A binder for this site on the DUF559 domain-containing protein from Enterovirga sp. DB1703 faces a mixed chemical problem. Hydrophobic helical side chains lie among acids, lysine and arginines, and covering the former risks stripping water from the latter. Our binder is a nanobody, numbered sequentially along its chain, as is the target. All structures and binding effects here are inferred by computation, not observed.

Target sequence: MTRHEVKVWNWIREVLVPLGFHFRRQVPIGRYVVDFACLKQRLIVELDGEQHGRDPAIEAADRERDRLLSREGYQVLRFTNQDVDRRKIVVLDTILAALRGEWSARNPASPDVRSPYNRAN

Starting binder, our first parent sequence: QVQLQESGGGLVQPGGSLRLSCIASGRSVDDYAMGWFRQVPGKERTFVSGIHWRNGRSYYVNSVKGRFTISRDRAKNTVYLQMNSLKPEDTAVYYCAAEDPNSDDNYWGQGTQVTVSS

Predicted starting complex, target first:
Amino acid sequence: MTRHEVKVWNWIREVLVPLGFHFRRQVPIGRYVVDFACLKQRLIVELDGEQHGRDPAIEAADRERDRLLSREGYQVLRFTNQDVDRRKIVVLDTILAALRGEWSARNPASPDVRSPYNRAN
Amino acid sequence: QVQLQESGGGLVQPGGSLRLSCIASGRSVDDYAMGWFRQVPGKERTFVSGIHWRNGRSYYVNSVKGRFTISRDRAKNTVYLQMNSLKPEDTAVYYCAAEDPNSDDNYWGQGTQVTVSS
């Protein structure tokens, strides 16, 4: 696991697991292996490299991956390494809100944490 | 553009209480996630507590749950950390943080020392 994946895993263990949310790491779903998943809530958490949002080919691949995972019934949250380094509280809160069904990329009250879906939707 | 100033640290006996305050200036932090982190010398800064930027939902690292309470006073642009039942393991420099949920902006205070010793 990368340094940032270790950080996010520790936050999940220290804050979210004691609330009753069970996460797994490196979870095979369809043809993909995702960084973290809470299978009961059908939530996937992915950490992307620093090029996310700057490279159209990477963004296109991410949209295709997210579309396929959404067909499997999963909501996908994506965070950059910079989000992990600079917005730890926002990352934690976004994951918790999604676990509780209170967050959506299409909800205008939801934060802009580089959701895999267009924020304007 | 936001400056954060912590206060309320000090020396306290085990089982005692302290209330940390974090006053924001420069602009409003009403729409920022606010939180507290702490750092022991030689180790990385670790999460303690956070509060949602709108609905006031709070969350805690498990080791402080039930002993610490985060709150905010929006009129004063201030966030608090009430620390009860303090233990020697709580000794650290405590930092206030403000995070913009809609950009990469974040801000930190200078830190305030909390020492729990008998």

## Variant 1: position 99

The p.Glu99Trp variant is predicted to lose much of its affinity. In the parent, CDR3 residue Glu99 lies against target Arg87 and Ile89 and hydrogen-bonds to the backbone of Lys88, Ile89 and Val90. A carboxylate suits the exposed amide groups at the start of a helix. Tryptophan cannot accept those bonds, which may explain why no reliable binding mode emerges.

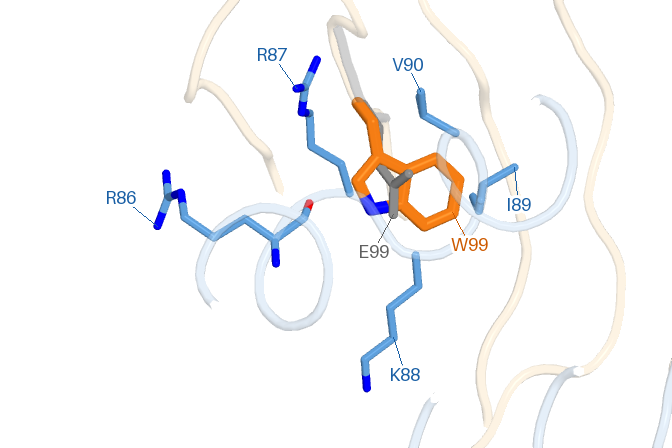
Mutation p.Glu99Trp overlaid on the parent pose near target Arg86 to Val90, with the old side chain gray, the new orange and target residues blue. The close-ups each come from a single predicted structure, whose polar contacts are dashed; a bond that most other predictions lack is treated as absent in the text.

## Variant 2: CDR2 and CDR3

Following p.His52Asn/p.Trp53Phe/p.Pro101Ile/p.Asn106Ala, predicted binding is far weaker. Binder Asn52 adds a hydrogen bond to target Asp93, while position 53 makes no lasting contact either way. Ile101 gives up proline's packing on target Val90, and Ala106 touches Arg86 without asparagine's hydrogen bonds to it. Either loss could matter, but the four mutations cannot be separated.

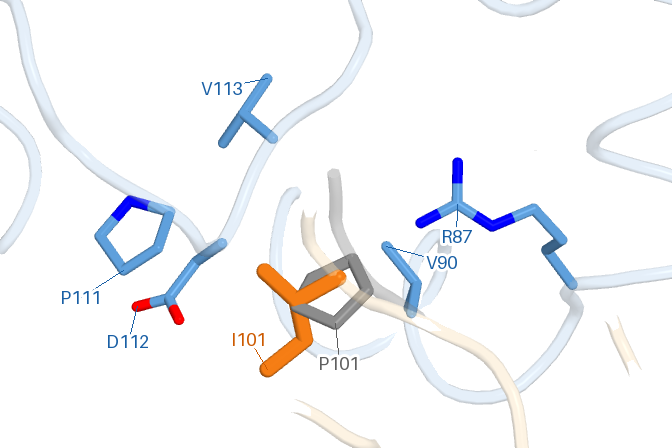
Mutation p.Pro101Ile near target Arg87, Val90 and Pro111.

## Variant 3: CDR2 and CDR3

If the binder takes on p.Gly50Asp/p.Tyr59Phe/p.Glu99Thr/p.Asp100Arg, its engagement will likely be severely impaired. The complex becomes uncertain, so we reason from the parent. Phe59 lacks the hydroxyl that bonds to target Ile89's backbone, and Thr99 lacks glutamate's reach and charge. Asp50 brings charge near hydrophobic Ile89, and binder Arg100 could repel target Arg87.

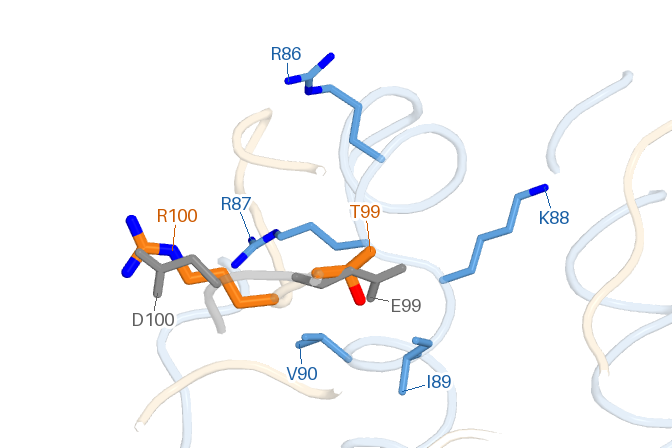
Mutations p.Glu99Thr/p.Asp100Arg overlaid on the parent pose beside target Arg86 to Val90.

## Variant 4: CDR2 and CDR3

Provided p.Arg57Tyr/p.Glu99Leu/p.Asn102Glu/p.Ser103Gln is present, the binder's hold is expected to loosen sharply. No dependable pose remains. Tyrosine cannot reproduce binder Arg57's salt bridge to target Glu102, and leucine cannot make Glu99's hydrogen bonds. These are likelier causes than the changes to binder Asn102, which hardly meets the target, and Ser103, which bonds through its backbone.

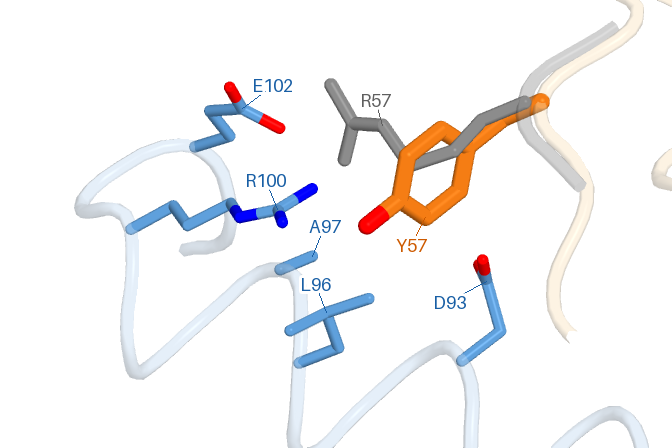
Mutation p.Arg57Tyr overlaid on the parent pose near target Asp93, Leu96 and Glu102.

## Variant 5: position 50

Per the model, binding after p.Gly50Ala stays about level with the parent. Both glycine and alanine only graze target Ile89 from CDR2. The methyl group apparently fits without adding useful contact, and the parent keeps Gly50.

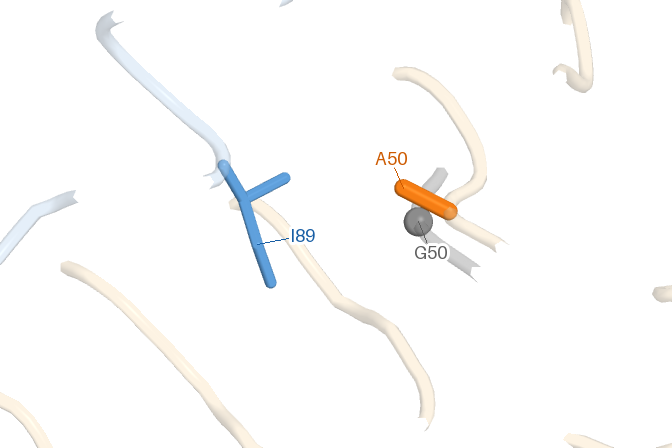
Mutation p.Gly50Ala beside target Ile89.

## Variant 6: position 101

The p.Pro101Met variant suffers a large predicted loss of affinity. Binder Pro101 rests on target Val90 and bonds through its backbone to Arg87; with methionine, the binder has no convincing placement. A flexible, unbranched residue may support this CDR3 conformation poorly.

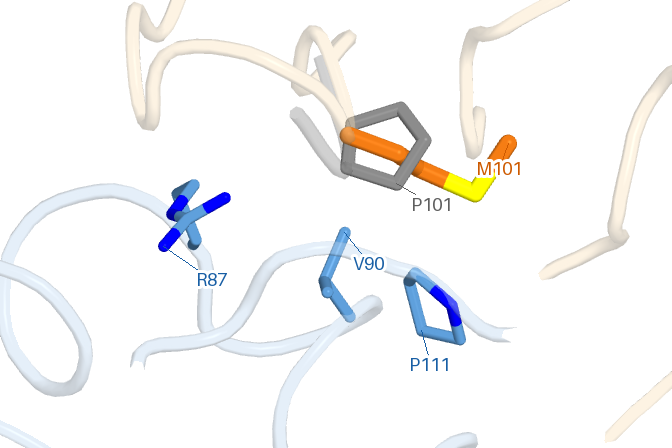
Mutation p.Pro101Met overlaid on the parent pose near target Arg87, Val90 and Pro111.

## Variant 7: position 35

Following p.Gly35Val, the binder is predicted to bind much more weakly. Gly35, in CDR1, lightly touches target Ile89, and the variant yields no trustworthy complex. Glycine may be valuable for the space it leaves, which a branched side chain would crowd.

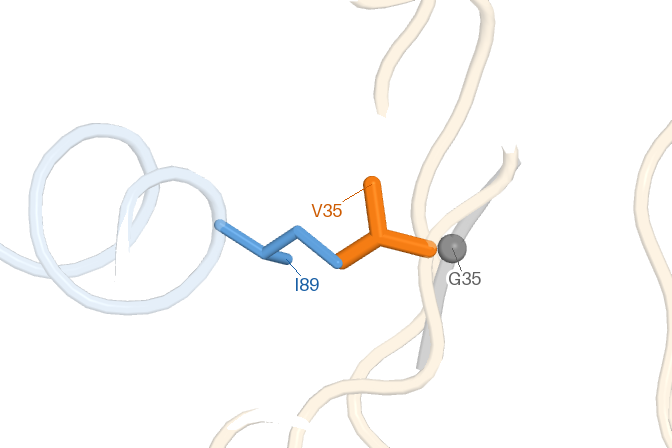
Mutation p.Gly35Val overlaid on the parent pose beside target Ile89.

## Variant 8: position 97

If the binder takes on p.Ala97Ser, its engagement will likely be greatly impaired. Ala97, at the base of CDR3, just brushes target Ile89, and with serine the pose is unresolved. A hydroxyl may be unwelcome in these nonpolar surroundings, although so slight a contact hardly explains the size of the loss.

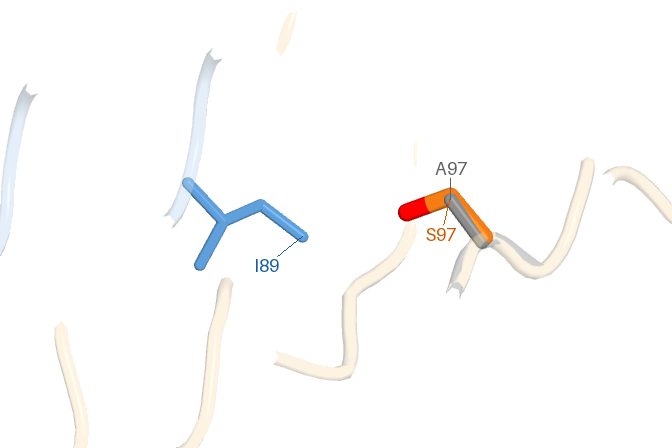
Mutation p.Ala97Ser overlaid on the parent pose beside target Ile89.

## Variant 9: position 104

With p.Asp104Asn present, the modelled hold loosens markedly. Binder Asp104 lies against target Gln82, close to the like-charged Asp83. Asparagine removes that repulsion and hydrogen-bonds to Gln82, but the backbone bond to Arg86 disappears and the pose shifts. The local contacts do not settle why this exchange costs so much.

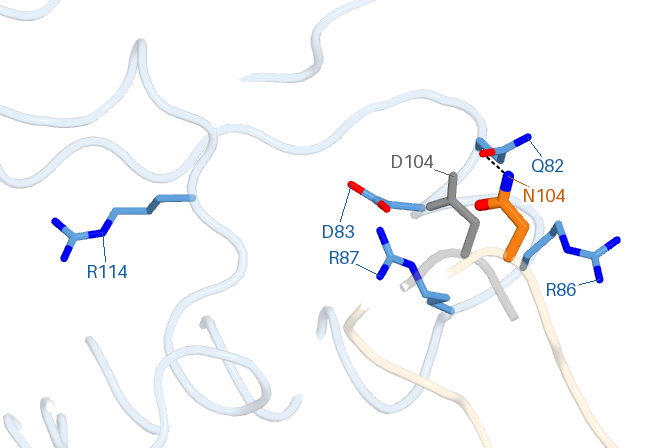
Mutation p.Asp104Asn among target Gln82, Asp83, Arg86 and Arg87.

## Variant 10: position 52

Per the model, binding after p.His52Asn moves upward. Histidine merely rests against target Asp93, whereas asparagine hydrogen-bonds to it and touches Tyr117. The compact amide probably offers the carboxylate a better-placed donor. Elsewhere, binder Phe47 gains contact with target Lys88, and Pro101 loses its backbone bond to Arg87.

This variant becomes the parent sequence. It also suggests that variant 2's loss came from the mutations accompanying Asn52.

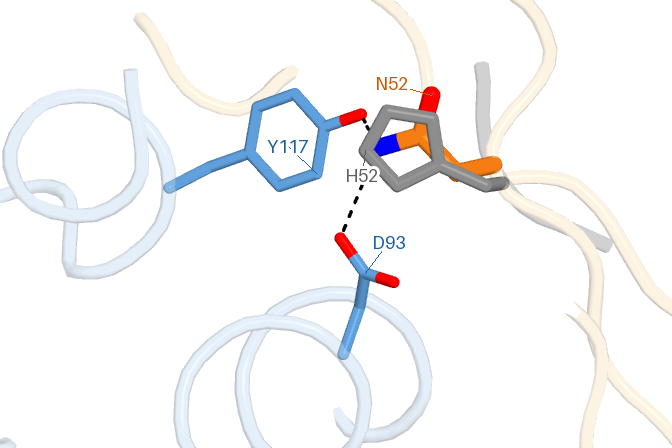
Mutation p.His52Asn beside target Asp93 and Tyr117.

## Variant 11: all three CDRs

The p.Ala33Val/p.Gly50Trp/p.Ala97Ser/p.Asp104His variant is predicted to lose affinity. Binder Trp50 spreads across target Val15, Ile89, Leu92 and Leu96 and bonds to Asp93, but binder Arg57 loses its contacts with Asp93, Leu96 and Ala97. His104 trades a salt bridge with target Arg87, present in this parent, for a hydrogen bond to Asp83. Val33 and Ser97 add no contacts. The new packing apparently fails to repay the losses.

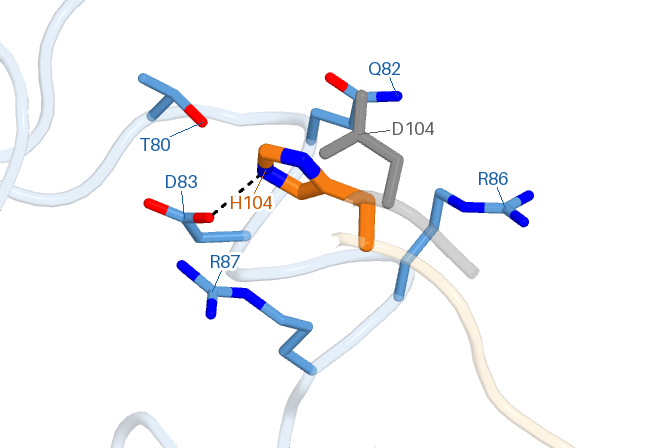
Mutation p.Asp104His near target Gln82, Asp83, Arg86 and Arg87.

## Variant 12: CDR1 and CDR3

Following p.Gly35Asn/p.Pro101Leu/p.Asn102Glu/p.Ser103Thr, computed binding is far weaker. Binder Asn35 presses a polar group against target Ile89, while neighbouring Phe37 loses that contact, consistent with crowding. Leu101 gains a backbone bond to target Arg87 but gives up packing on Val90 and Tyr117. Binder Glu102 remains peripheral, and Thr103 keeps serine's backbone bond. No one mutation can be singled out.

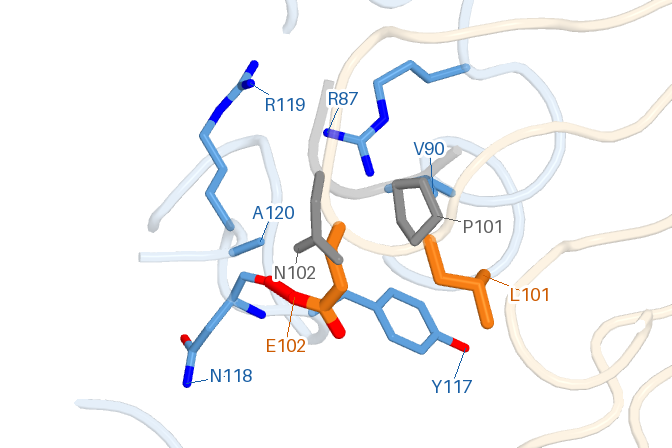
Mutations p.Pro101Leu/p.Asn102Glu near target Arg87, Val90, Tyr117 and Arg119, with the parent overlaid on the new pose.

## Variant 13: position 99

If the binder takes on p.Glu99Ile, its engagement will likely be badly impaired. Isoleucine might seem a natural neighbour for target Ile89, but its side chain cannot bond to the backbone of Lys88 to Val90. As with every earlier replacement of Glu99, no credible pose results, suggesting that this position needs hydrogen-bond acceptors.

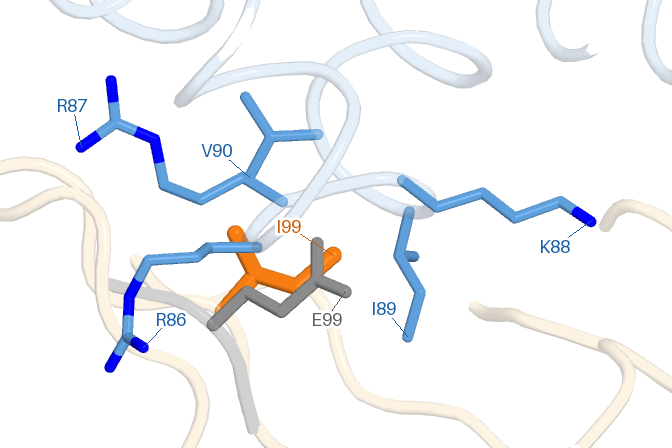
Mutation p.Glu99Ile overlaid on the parent pose beside target Arg86 to Val90.

## Variant 14: CDR2 and CDR3

Provided p.Gly50Arg/p.Tyr59Asp/p.Pro101Tyr/p.Ser103Tyr is present, the predicted hold loosens drastically. Binder Tyr59 normally covers target Val15, Ile89, Leu92, Asp93 and Leu96. Aspartate removes that ring and could repel Asp93, while Arg50 brings charge toward Ile89. The new tyrosines add bulk where CDR3 meets the target. With the pose undetermined, each explanation remains tentative.

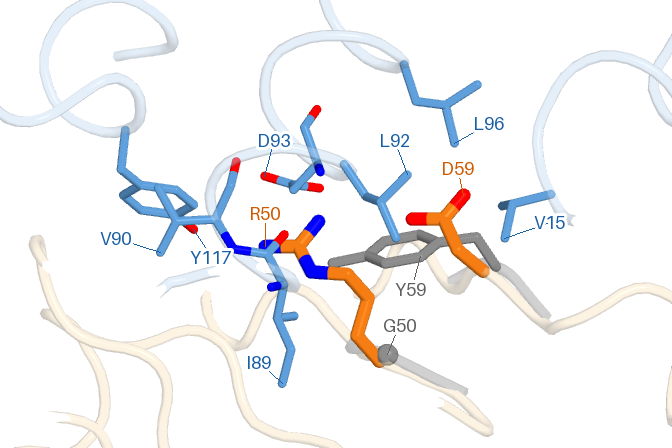
Mutations p.Gly50Arg/p.Tyr59Asp overlaid on the parent pose near target Ile89, Leu92, Asp93 and Leu96.

## Variant 15: CDR2 and CDR3

Per the model, binding after p.Trp53Phe/p.Pro101Ile/p.Asp104Pro/p.Asn106Ser rises above the parent's. Binder Ile101 exchanges packing on target Val90 and Tyr117 for Pro111 and Arg114, and both it and Asp100 gain backbone bonds to Arg87. Ser106 retains a bond to target Arg86's backbone, and Phe53 still makes no stable contact. Pro104 surrenders aspartate's polar contacts, but its ring may stiffen the loop favorably.

This becomes the parent sequence. Since Phe53 and Ile101 also appear in variant 2, credit belongs to the combination.

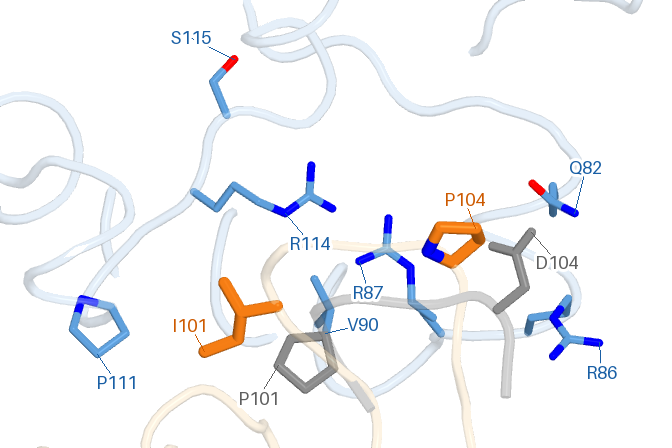
Mutations p.Pro101Ile/p.Asp104Pro near target Arg86, Arg87, Pro111 and Arg114.

## Variant 16: position 51

The p.Ile51Tyr variant shows a steep predicted drop in affinity. Neither residue makes appreciable target contact, yet binder Ala33 loses target Val90, Arg57 loses Leu96, and Lys65 loses its bond to Pro18's backbone, though other contacts form. This position usually faces the nanobody core, so tyrosine may act indirectly by displacing CDR2.

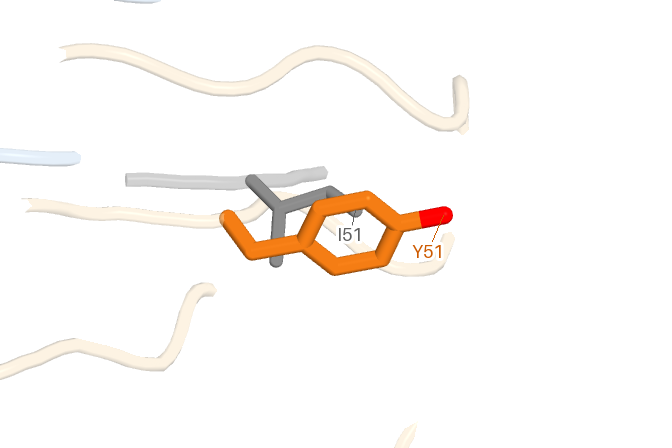
Mutation p.Ile51Tyr, with no target residue close enough to be drawn.

## Variant 17: CDR2 and CDR3

Following p.Arg54Gly/p.Arg57Ser/p.Ser58Lys/p.Ile101Val, predicted binding is much weaker. Binder Ser57 forfeits arginine's salt bridges to target Asp93 and Glu102, along with its packing on Leu96 and Ala97. Val101 keeps the backbone bond to target Arg87 but no longer reaches Pro111 or Arg114. Positions 54 and 58 lose only faint contacts, so the shortened side chains at 57 and 101 are the likelier causes.

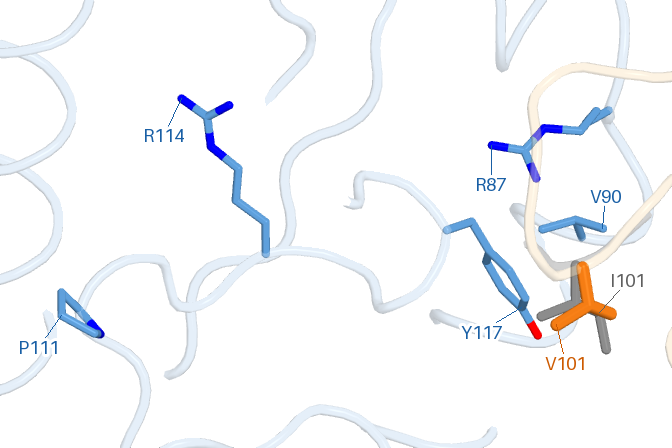
Mutation p.Ile101Val near target Arg87, Pro111 and Arg114.

## What the target asks of a binder

The best design is variant 15, carrying p.His52Asn/p.Trp53Phe/p.Pro101Ile/p.Asp104Pro/p.Asn106Ser. Its predicted binding is far better than the starting binder's, and its interface is modelled with confidence.

Final sequence: QVQLQESGGGLVQPGGSLRLSCIASGRSVDDYAMGWFRQVPGKERTFVSGINFRNGRSYYVNSVKGRFTISRDRAKNTVYLQMNSLKPEDTAVYYCAAEDINSPDSYWGQGTQVTVSS

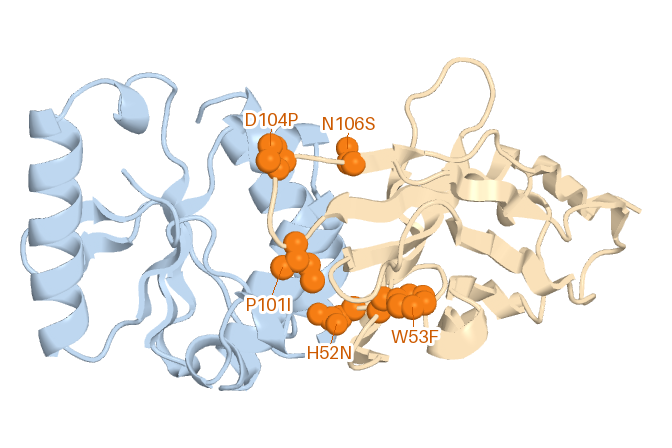
The final complex, with the target pale blue, the binder pale orange and side chains that differ from the start as orange spheres.

The predictions favor glutamate at binder position 99, bonded to the target backbone at Lys88 to Val90. Around target Ile89 and the adjoining hydrophobic surface, they favor keeping the binder's aromatic Phe37, Phe47 and Tyr59, with small residues at 33, 35, 50 and 97. Target Asp93 suits a compact donor, binder Asn52, while Arg57 pairs with both Asp93 and target Glu102.

In CDR3, the favored arrangement offers backbone hydrogen bonds from positions 100, 101 and 103 to target Arg87. Ile101 reaches target Pro111 and Arg114, and Ser106 bonds to Arg86's backbone, though these residues and Pro104 are supported only as a set.

The predictions argue against replacing binder Glu99 with a hydrophobic residue, enlarging Gly35, making Ala97 polar, or putting a bulky ring at position 51. Less directly, they discourage giving up Arg57's charge or Tyr59's ring.